A nanobody against a PilZ domain from Reinekea

The target is a PilZ domain-containing protein from the bacterium Reinekea, and the sequence used may be just one domain of it. The site is a largely nonpolar surface formed by several strands and their neighboring loops. The binder is a nanobody of 125 residues, numbered sequentially along the chain rather than by an antibody convention.

Target sequence: MTATRAPRFGQLEIPLTLIADDNSQILCSCRNISSTGAFLSVVDSEPALYVGMSLQTKMLKKGQLTNVRLIVERIQTDGFGVRFV

Starting nanobody: QVQLVESGGGLVQTGGSLRLSCAASGRTVSANSYGWFRQAPGKEREFVSSITAEGGITFYANSVKGRFTISRDNAKNTVYLQMNSLKAEDTAVYYCAAYTFYIDDRGVVAVQFYWGQGTQVTVSS

Predicted structure:
């Protein structure tokens, strides 16, 4: 059993931790992901998000964890969208 | 390739406890996040808990917070789910999963999932 992309499992969302510029952590669920961005929901906190906010996370690239920068592009009642930089 | 083998399921009375184990093997197992998911008959598989590769940050579904604890032992490449105060609604097949956010050769961000075969947990009154 192996998948190259996350399968959909009803309301299943994939946890992702983001780091703000002040080094605070924002625990999120990733609902959608693409080559250019993602749609995320915040888990168990109420961070002060704003359009243009810079965030970071780590992703695997060529076997090595790499910092990836994200920019908040939109904020909705059920989540927020980011683009990868 | 990552392989996952769950164990520790069984029959337990309401209010009881079980500890599930998930042994991971294969390359790059330390880079994965790991999680537990469950599926009751006639329902879709749902998230229970996860633990990240770096920092060991844990997540829990609201239905299990305060009752379940996820942990990992990196020396043994094993993830555990301690389940306390079990209820009938916890009855399900519990699946271990490994997942990683990654950037492929084209620069595309994706998520890779690997699943175990599952272990049955039955909570009886």
């Amino acid at each position: 059993m192996t998948a190259t992309r996350a399968p959909r499992f009803g309301q299943l969302e994939i946890p992702l931790t983001l780091i703000a510029d002040d080094n605070s952590q924002i625990l999120c669920s990733c609902r959608n992901i693409s080559s250019t961005g993602a749609f995320l929901s915040v888990v168990d906190s109420e961070p002060a998000l704003y359009v243009g906010m810079s965030l970071q996370t780590k992703m695997l690239k060529k076997g090595q964890l790499t910092n990836v920068r994200l920019i908040v592009e939109r904020i909705q009642t059920d989540g927020f969208g980011v683009r990868f930089v | 390739q990552v392989q996952l083998v769950e164990s520790g399921g069984g029959l337990v009375q309401t209010g009881g406890s079980l500890r599930l184990s998930c042994a991971a093997s294969g390359r790059t197992v330390s880079a994965n996040s790991y999680g537990w998911f469950r599926q009751a008959p006639g329902k879709e598989r749902e998230f229970v808990s996860s633990i990240t590769a770096e920092g060991g940050i844990t997540f829990y579904a609201n239905s299990v917070k305060g009752r379940f604890t996820i942990s990992r032992d990196n020396a043994k490449n094993t993830v555990y789910l301690q389940m306390n105060s079990l209820k009938a609604e916890d009855t399900a097949v519990y699946y271990c999963a490994a997942y990683t956010f990654y950037i492929d050769d084209r620069g595309v961000v994706a998520v890779q999932f690997y699943w175990g075969q599952g272990t049955q947990v039955t909570v009886s009154s």

Nothing here is measured: all structures and binding effects are computational predictions.

In the starting model, most contacts come from the binder's third hypervariable loop, CDR3. Its Phe101 lies against target Ile14, Leu16, Cys30, Ile33 and Met59, and both Phe101 and Ile103 form backbone hydrogen bonds with target Leu60. CDR2 and the framework meet the target around Leu12, Pro15 and Leu27. Each mutant is made from the running best, initially this starting design, and is compared with it.

Phe59Met/Gly107Ser, in the binder's CDR2 and CDR3, is computed to be neutral. The methionine keeps the phenylalanine's contact with target Pro15 and exchanges Leu27 for Ser29 and Val43. Position 107 stays marginal, grazing target Lys61 instead of Ser35. Elsewhere, binder Ser50 and Trp115 gain contacts and Glu54 loses one. The exchanges appear to balance, and neither mutation is kept.

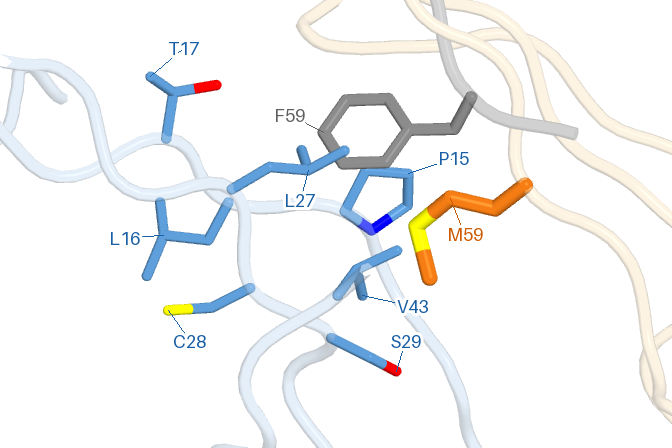
Phe59Met near target Pro15, Leu27, Ser29 and Val43, with the old side chain in gray, the new one in orange and target residues in blue. In every panel, a dashed line is a polar contact in that particular model; the description keeps to bonds found in a majority of the models.

Phe59Leu likewise makes no appreciable computed difference. Leucine holds on to target Pro15 and reaches Val43 in place of Leu27, while binder Ser50 again meets Pro15. The position seems to accept different nonpolar side chains, aromatic or not. The starting design remains the running best.

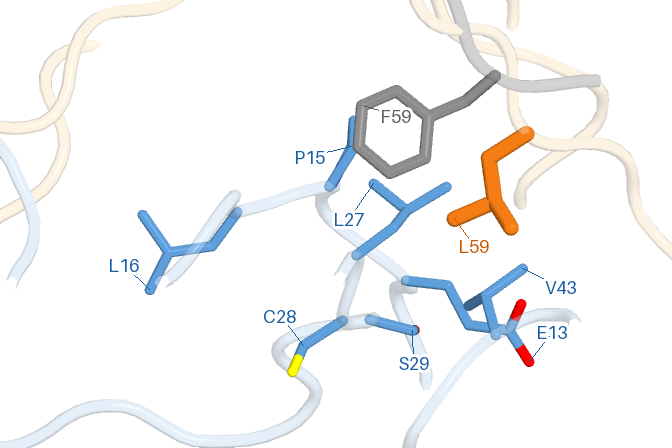
Phe59Leu with target Pro15, Leu27 and Val43.

Ile103Leu, in CDR3, is computed to be neutral. Moving the branch point of the side chain preserves the contacts with target Met59 and Lys61 and the backbone hydrogen bond to Leu60. Leucine also reaches Val68, and binder Trp115 meets target Pro7, but these additions bring no evident benefit and the mutation is dropped.

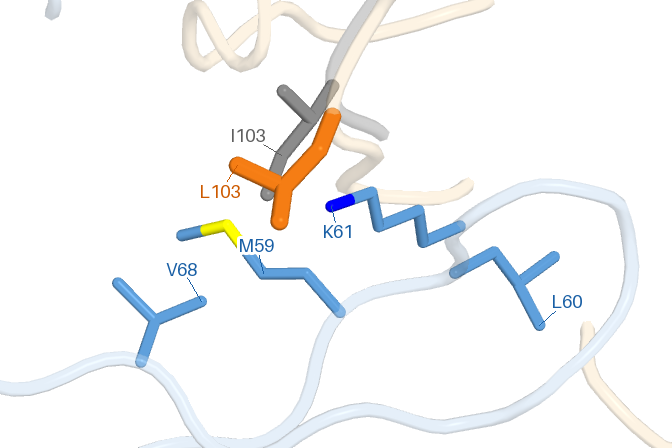
Ile103Leu with target Met59, Leu60, Lys61 and Val68.

Ala31Tyr/Tyr99Ile, in CDR1 and CDR3, is computed to be favorable and becomes the running best. Locally, little changes: Tyr31 only skims target Leu60, as the alanine did, and Ile99 takes over the tyrosine's contact with Ile14. The nanobody as a whole, however, shifts on the target. Binder Ser33 gains Pro15, Phe37 gains Phe9, and Phe47 moves from Pro15 to Gln11, while Glu54 leaves Lys58 and Phe59 leaves Leu27. The benefit may come from this reseating, and it cannot be assigned to either mutation alone.

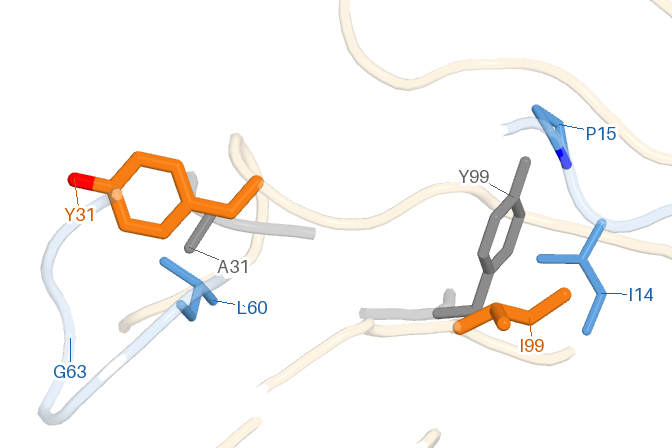
Ala31Tyr/Tyr99Ile with target Ile14, Pro15 and Leu60.

For Ile103His/Asp104Asn, the computed effect is negligible. In the shifted pose, Ile103 touches target Met59, Lys61, Thr66 and Val68. Histidine replaces the Thr66 contact with a hydrogen bond and keeps the rest, including the backbone bond to Leu60. Asn104 brushes Lys61, where the aspartate had no steady partner. Binder Val109 gains a backbone hydrogen bond to target Ser35, while Phe101 loses Cys30. New hydrogen bonds need not add stability, since they replace bonds to water. The pair is not retained.

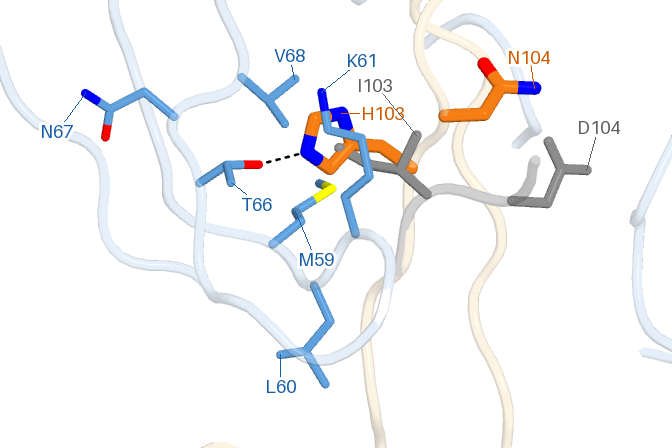
Ile103His/Asp104Asn with target Met59, Lys61, Thr66 and Val68.

Phe101Leu is computed to be unfavorable. The phenyl ring spans target Ile14, Leu16, Cys30, Ile33 and Met59, whereas leucine reaches only Met59, although the backbone bond to Leu60 survives. Binder Val111 picks up Ala6 and Ile14, and Arg106 comes near the like-charged target Arg5. The likely cause of the loss is an underfilled hydrophobic pocket, for which a merely nonpolar side chain is not enough. Phe101 stays.

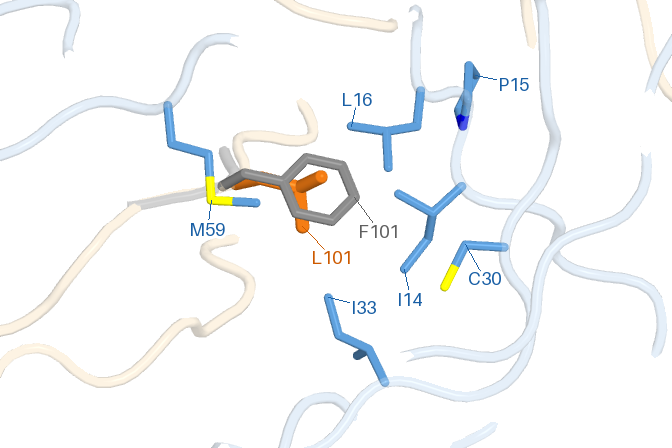
Phe101Leu with target Ile14, Leu16, Cys30, Ile33 and Met59.

Tyr102Gly/Ile103Trp is also computed to be unfavorable, and is discarded. Tyr102 rests against target Leu60, while glycine makes only glancing contact with Leu60 and Met59. Tryptophan keeps everything Ile103 had and adds contact with Leu60. Glycine may uncover Leu60 and loosen the backbone between the hydrogen-bonded residues on either side, or the indole may be too bulky. The double mutant does not separate these possibilities.

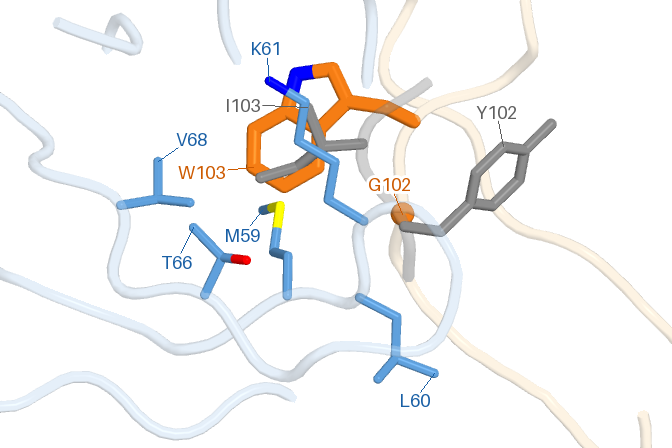
Tyr102Gly/Ile103Trp with target Met59, Leu60, Lys61, Thr66 and Val68.

Tyr31Trp leaves predicted binding essentially unchanged. The larger ring settles against target Leu60 and Leu65, where tyrosine only skimmed Leu60. Extra nonpolar contact at this CDR1 position seems to count for little, and the running best keeps its tyrosine.

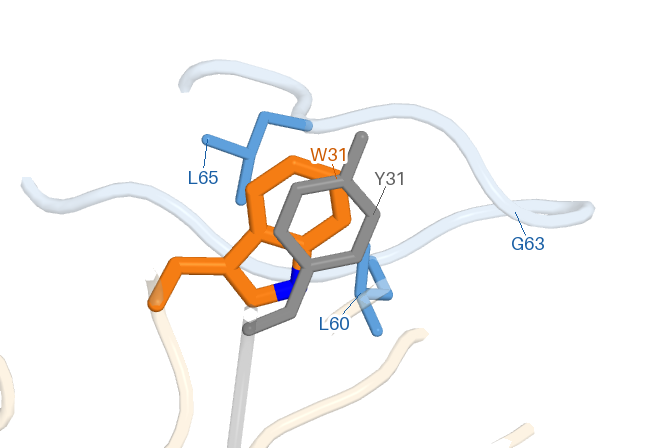
Tyr31Trp with target Leu60 and Leu65.

Val109Pro, further along CDR3, is computed to be favorable and is carried forward. Proline touches the same target residues as valine, Met59 and Phe84, and the only new contact is between binder Val111 and target Ala6. Because its ring restricts the backbone, proline may hold the loop near its bound shape while still offering a nonpolar face. The contacts alone do not establish this.

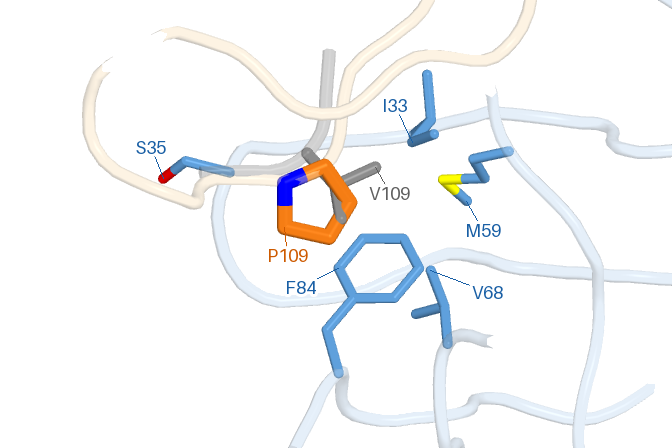
Val109Pro with target Ile33, Met59 and Phe84.

Val111Leu is computed to be favorable as well, giving a new running best. Valine touches target Ala6 and Ile33. Leucine, longer by one carbon, keeps both, extends to Ile14 and forms a backbone hydrogen bond with Ala6. Since Ile14 and Ile33 also contact binder Phe101, the leucine probably completes the same hydrophobic cluster and ties it to the target's N-terminal segment.

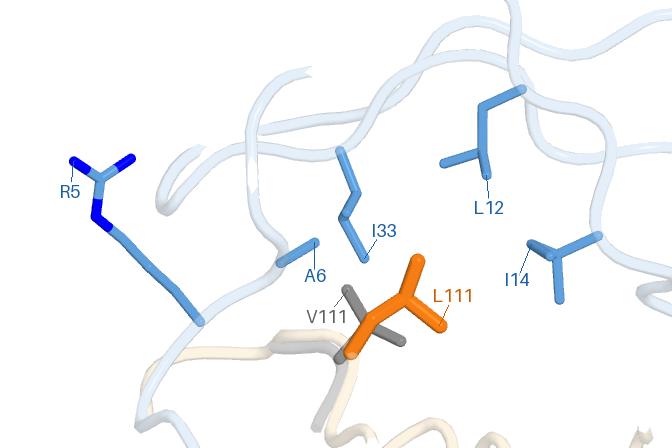
Val111Leu with target Ala6, Ile14 and Ile33.

Ala110Arg has a neutral computed effect and is not kept. Like alanine, arginine only grazes target Arg5 and Ile33. The long, charged side chain presumably points toward solvent, which would explain why it neither adds contacts nor pays an evident price for being near Arg5.

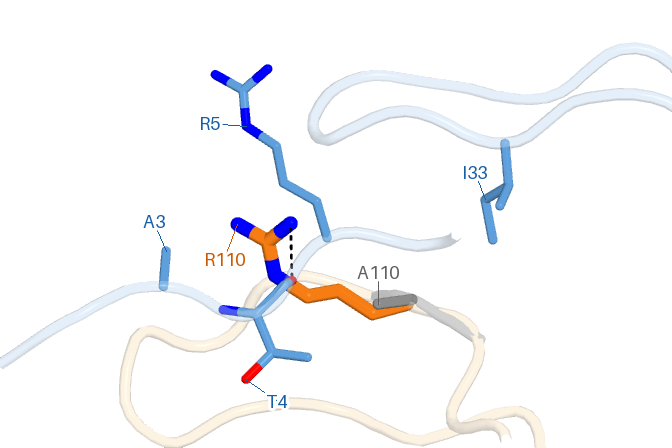
Ala110Arg with target Arg5 and Ile33.

Tyr114Phe, at the end of CDR3, is computed to be neutral too. Tyrosine lightly touches target Thr2, and the ring without its hydroxyl lies against Met1 and Ala3. Chain ends are often mobile, so contacts there may be worth little. Tyr114 remains.

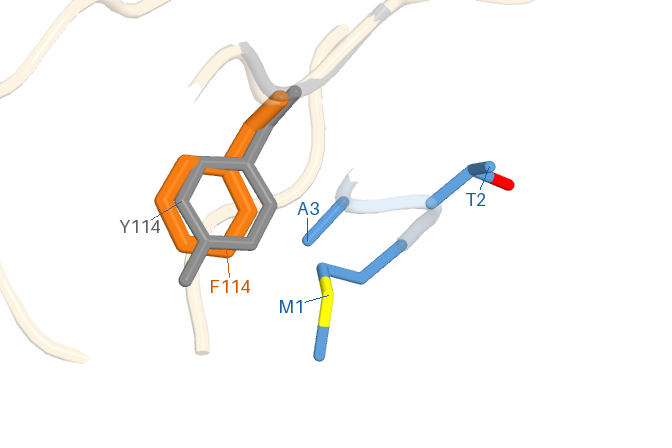
Tyr114Phe with target Met1, Thr2 and Ala3.

Tyr102Pro/Ala110Thr is computed to be strongly unfavorable and is set aside. Proline keeps only a trace of the tyrosine's contact with target Leu60, and Thr110 brushes Ile33 but no longer Arg5. Binder Thr28 and Ile103 gain contact with Leu60, while Leu111 loses Ile14. Proline may strain the stretch of backbone that pairs with the target, and the branched threonine may disturb its neighbor Leu111. Both mutants that remove Tyr102 fare worse, but each carries a second mutation, so the case for the tyrosine is only suggestive.

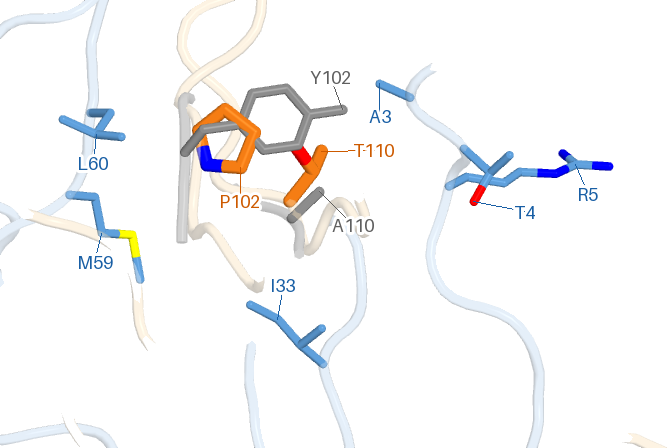
Tyr102Pro/Ala110Thr with target Arg5, Ile33 and Leu60.

With Phe113Ile, the computed effect is strongly unfavorable. In the running best, this CDR3 phenylalanine lies against target Ala6 and Pro7. Isoleucine keeps Ala6 and gains a backbone hydrogen bond to Thr4, but loses Pro7. Aromatic rings stack well against proline, and a branched aliphatic side chain probably cannot replace that flat face, though the penalty is larger than the contact changes would suggest. Phe113 is retained.

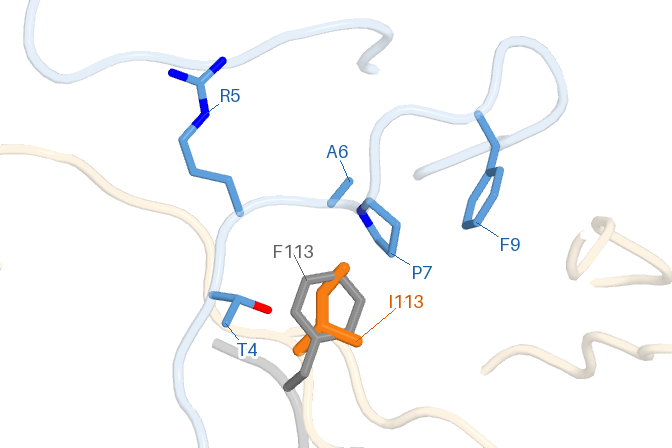
Phe113Ile with target Thr4, Ala6 and Pro7.

Tyr114His is computed to make no real difference. The faint contact with target Thr2 disappears, and histidine finds no steady partner. Together with the phenylalanine result, this suggests that position 114 contributes little to recognition. The running best is unchanged.

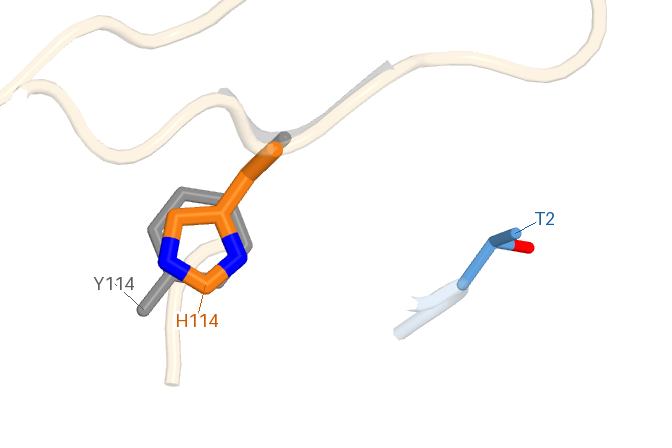
Tyr114His with target Thr2.

Phe101Asn/Leu111Phe is computed to be strongly unfavorable. Asparagine keeps only target Met59 and the backbone bond to Leu60, giving up Ile14, Leu16, Cys30 and Ile33. Phe111 meets Ile14, Cys30 and Ile33 and keeps the backbone bond to Ala6, though it no longer rests against that residue. Binder Trp115 gains a backbone bond to target Thr2. A ring supplied from position 111 apparently cannot make up for a small polar residue at 101. This agrees with Phe101Leu, although Phe111 may carry its own cost, and neither mutation is kept.

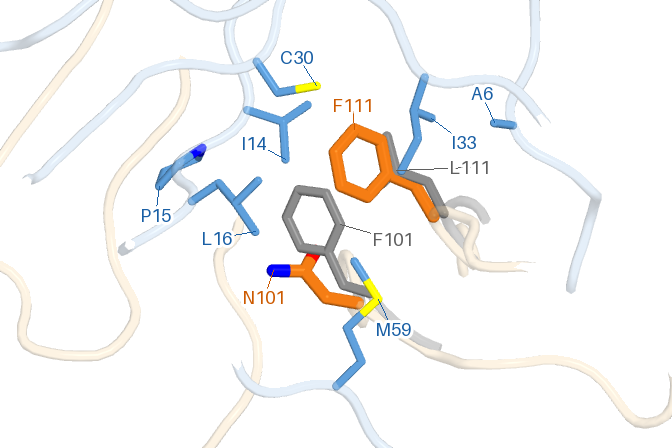
Phe101Asn/Leu111Phe with target Ala6, Ile14, Leu16, Cys30, Ile33 and Met59.

Ile103Val is computed to be neutral and is not adopted. The shorter side chain loses target Thr66 and Val68 but retains Met59, Lys61 and the backbone bond to Leu60. As with leucine and histidine, the outer contacts seem to matter little while this inner set persists.

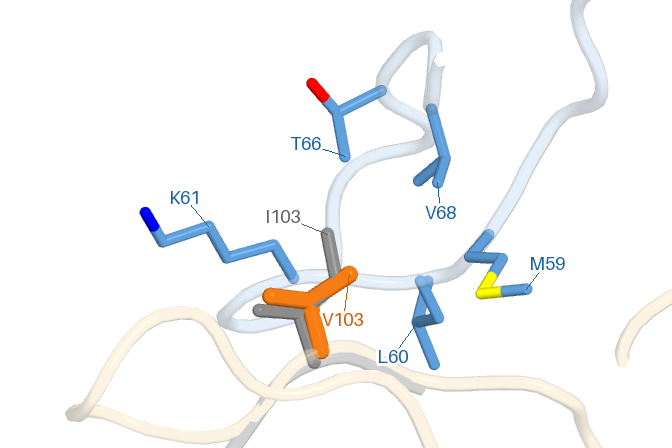
Ile103Val with target Met59, Lys61, Thr66 and Val68.

The best design overall is Ala31Tyr/Tyr99Ile/Val109Pro/Val111Leu. It is computed to be far more favorable than the starting nanobody, and its interface is predicted with confidence.

Final nanobody: QVQLVESGGGLVQTGGSLRLSCAASGRTVSYNSYGWFRQAPGKEREFVSSITAEGGITFYANSVKGRFTISRDNAKNTVYLQMNSLKAEDTAVYYCAAITFYIDDRGVPALQFYWGQGTQVTVSS

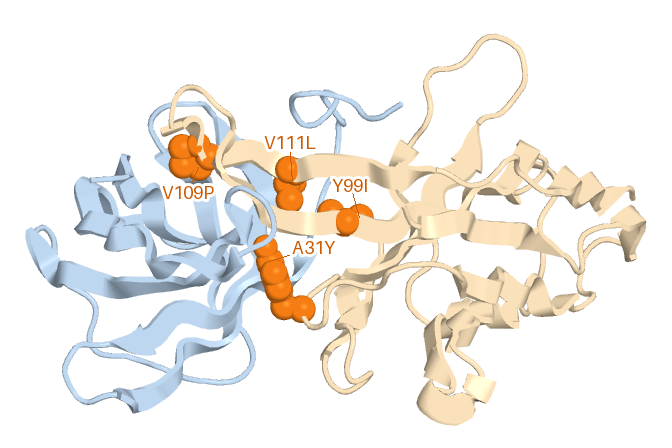
The whole final complex, with the target in pale blue, the binder in pale orange and the side chains that differ from the start as orange spheres.

For this target, the predictions favor a CDR3 that pairs its backbone with target Leu60, through binder positions 101 and 103, and fills the adjacent hydrophobic surface. They favor phenylalanine at 101 for the pocket of target Ile14, Leu16, Cys30, Ile33 and Met59, leucine at 111 between Ala6, Ile14 and Ile33, and phenylalanine at 113 against Ala6 and Pro7. Proline suits position 109, beside target Met59 and Phe84. Tyr31 and Ile99 are favored as a pair, and Tyr102 is probably worth keeping against target Leu60.

Binder positions 59, 103, 110 and 114 each tolerate some substitution, but added contacts or hydrogen bonds at the margins bring no predicted gain. What the predictions disfavor is a smaller or polar side chain at 101, loss of the aromatic ring at 113 and, less certainly, glycine or proline at 102.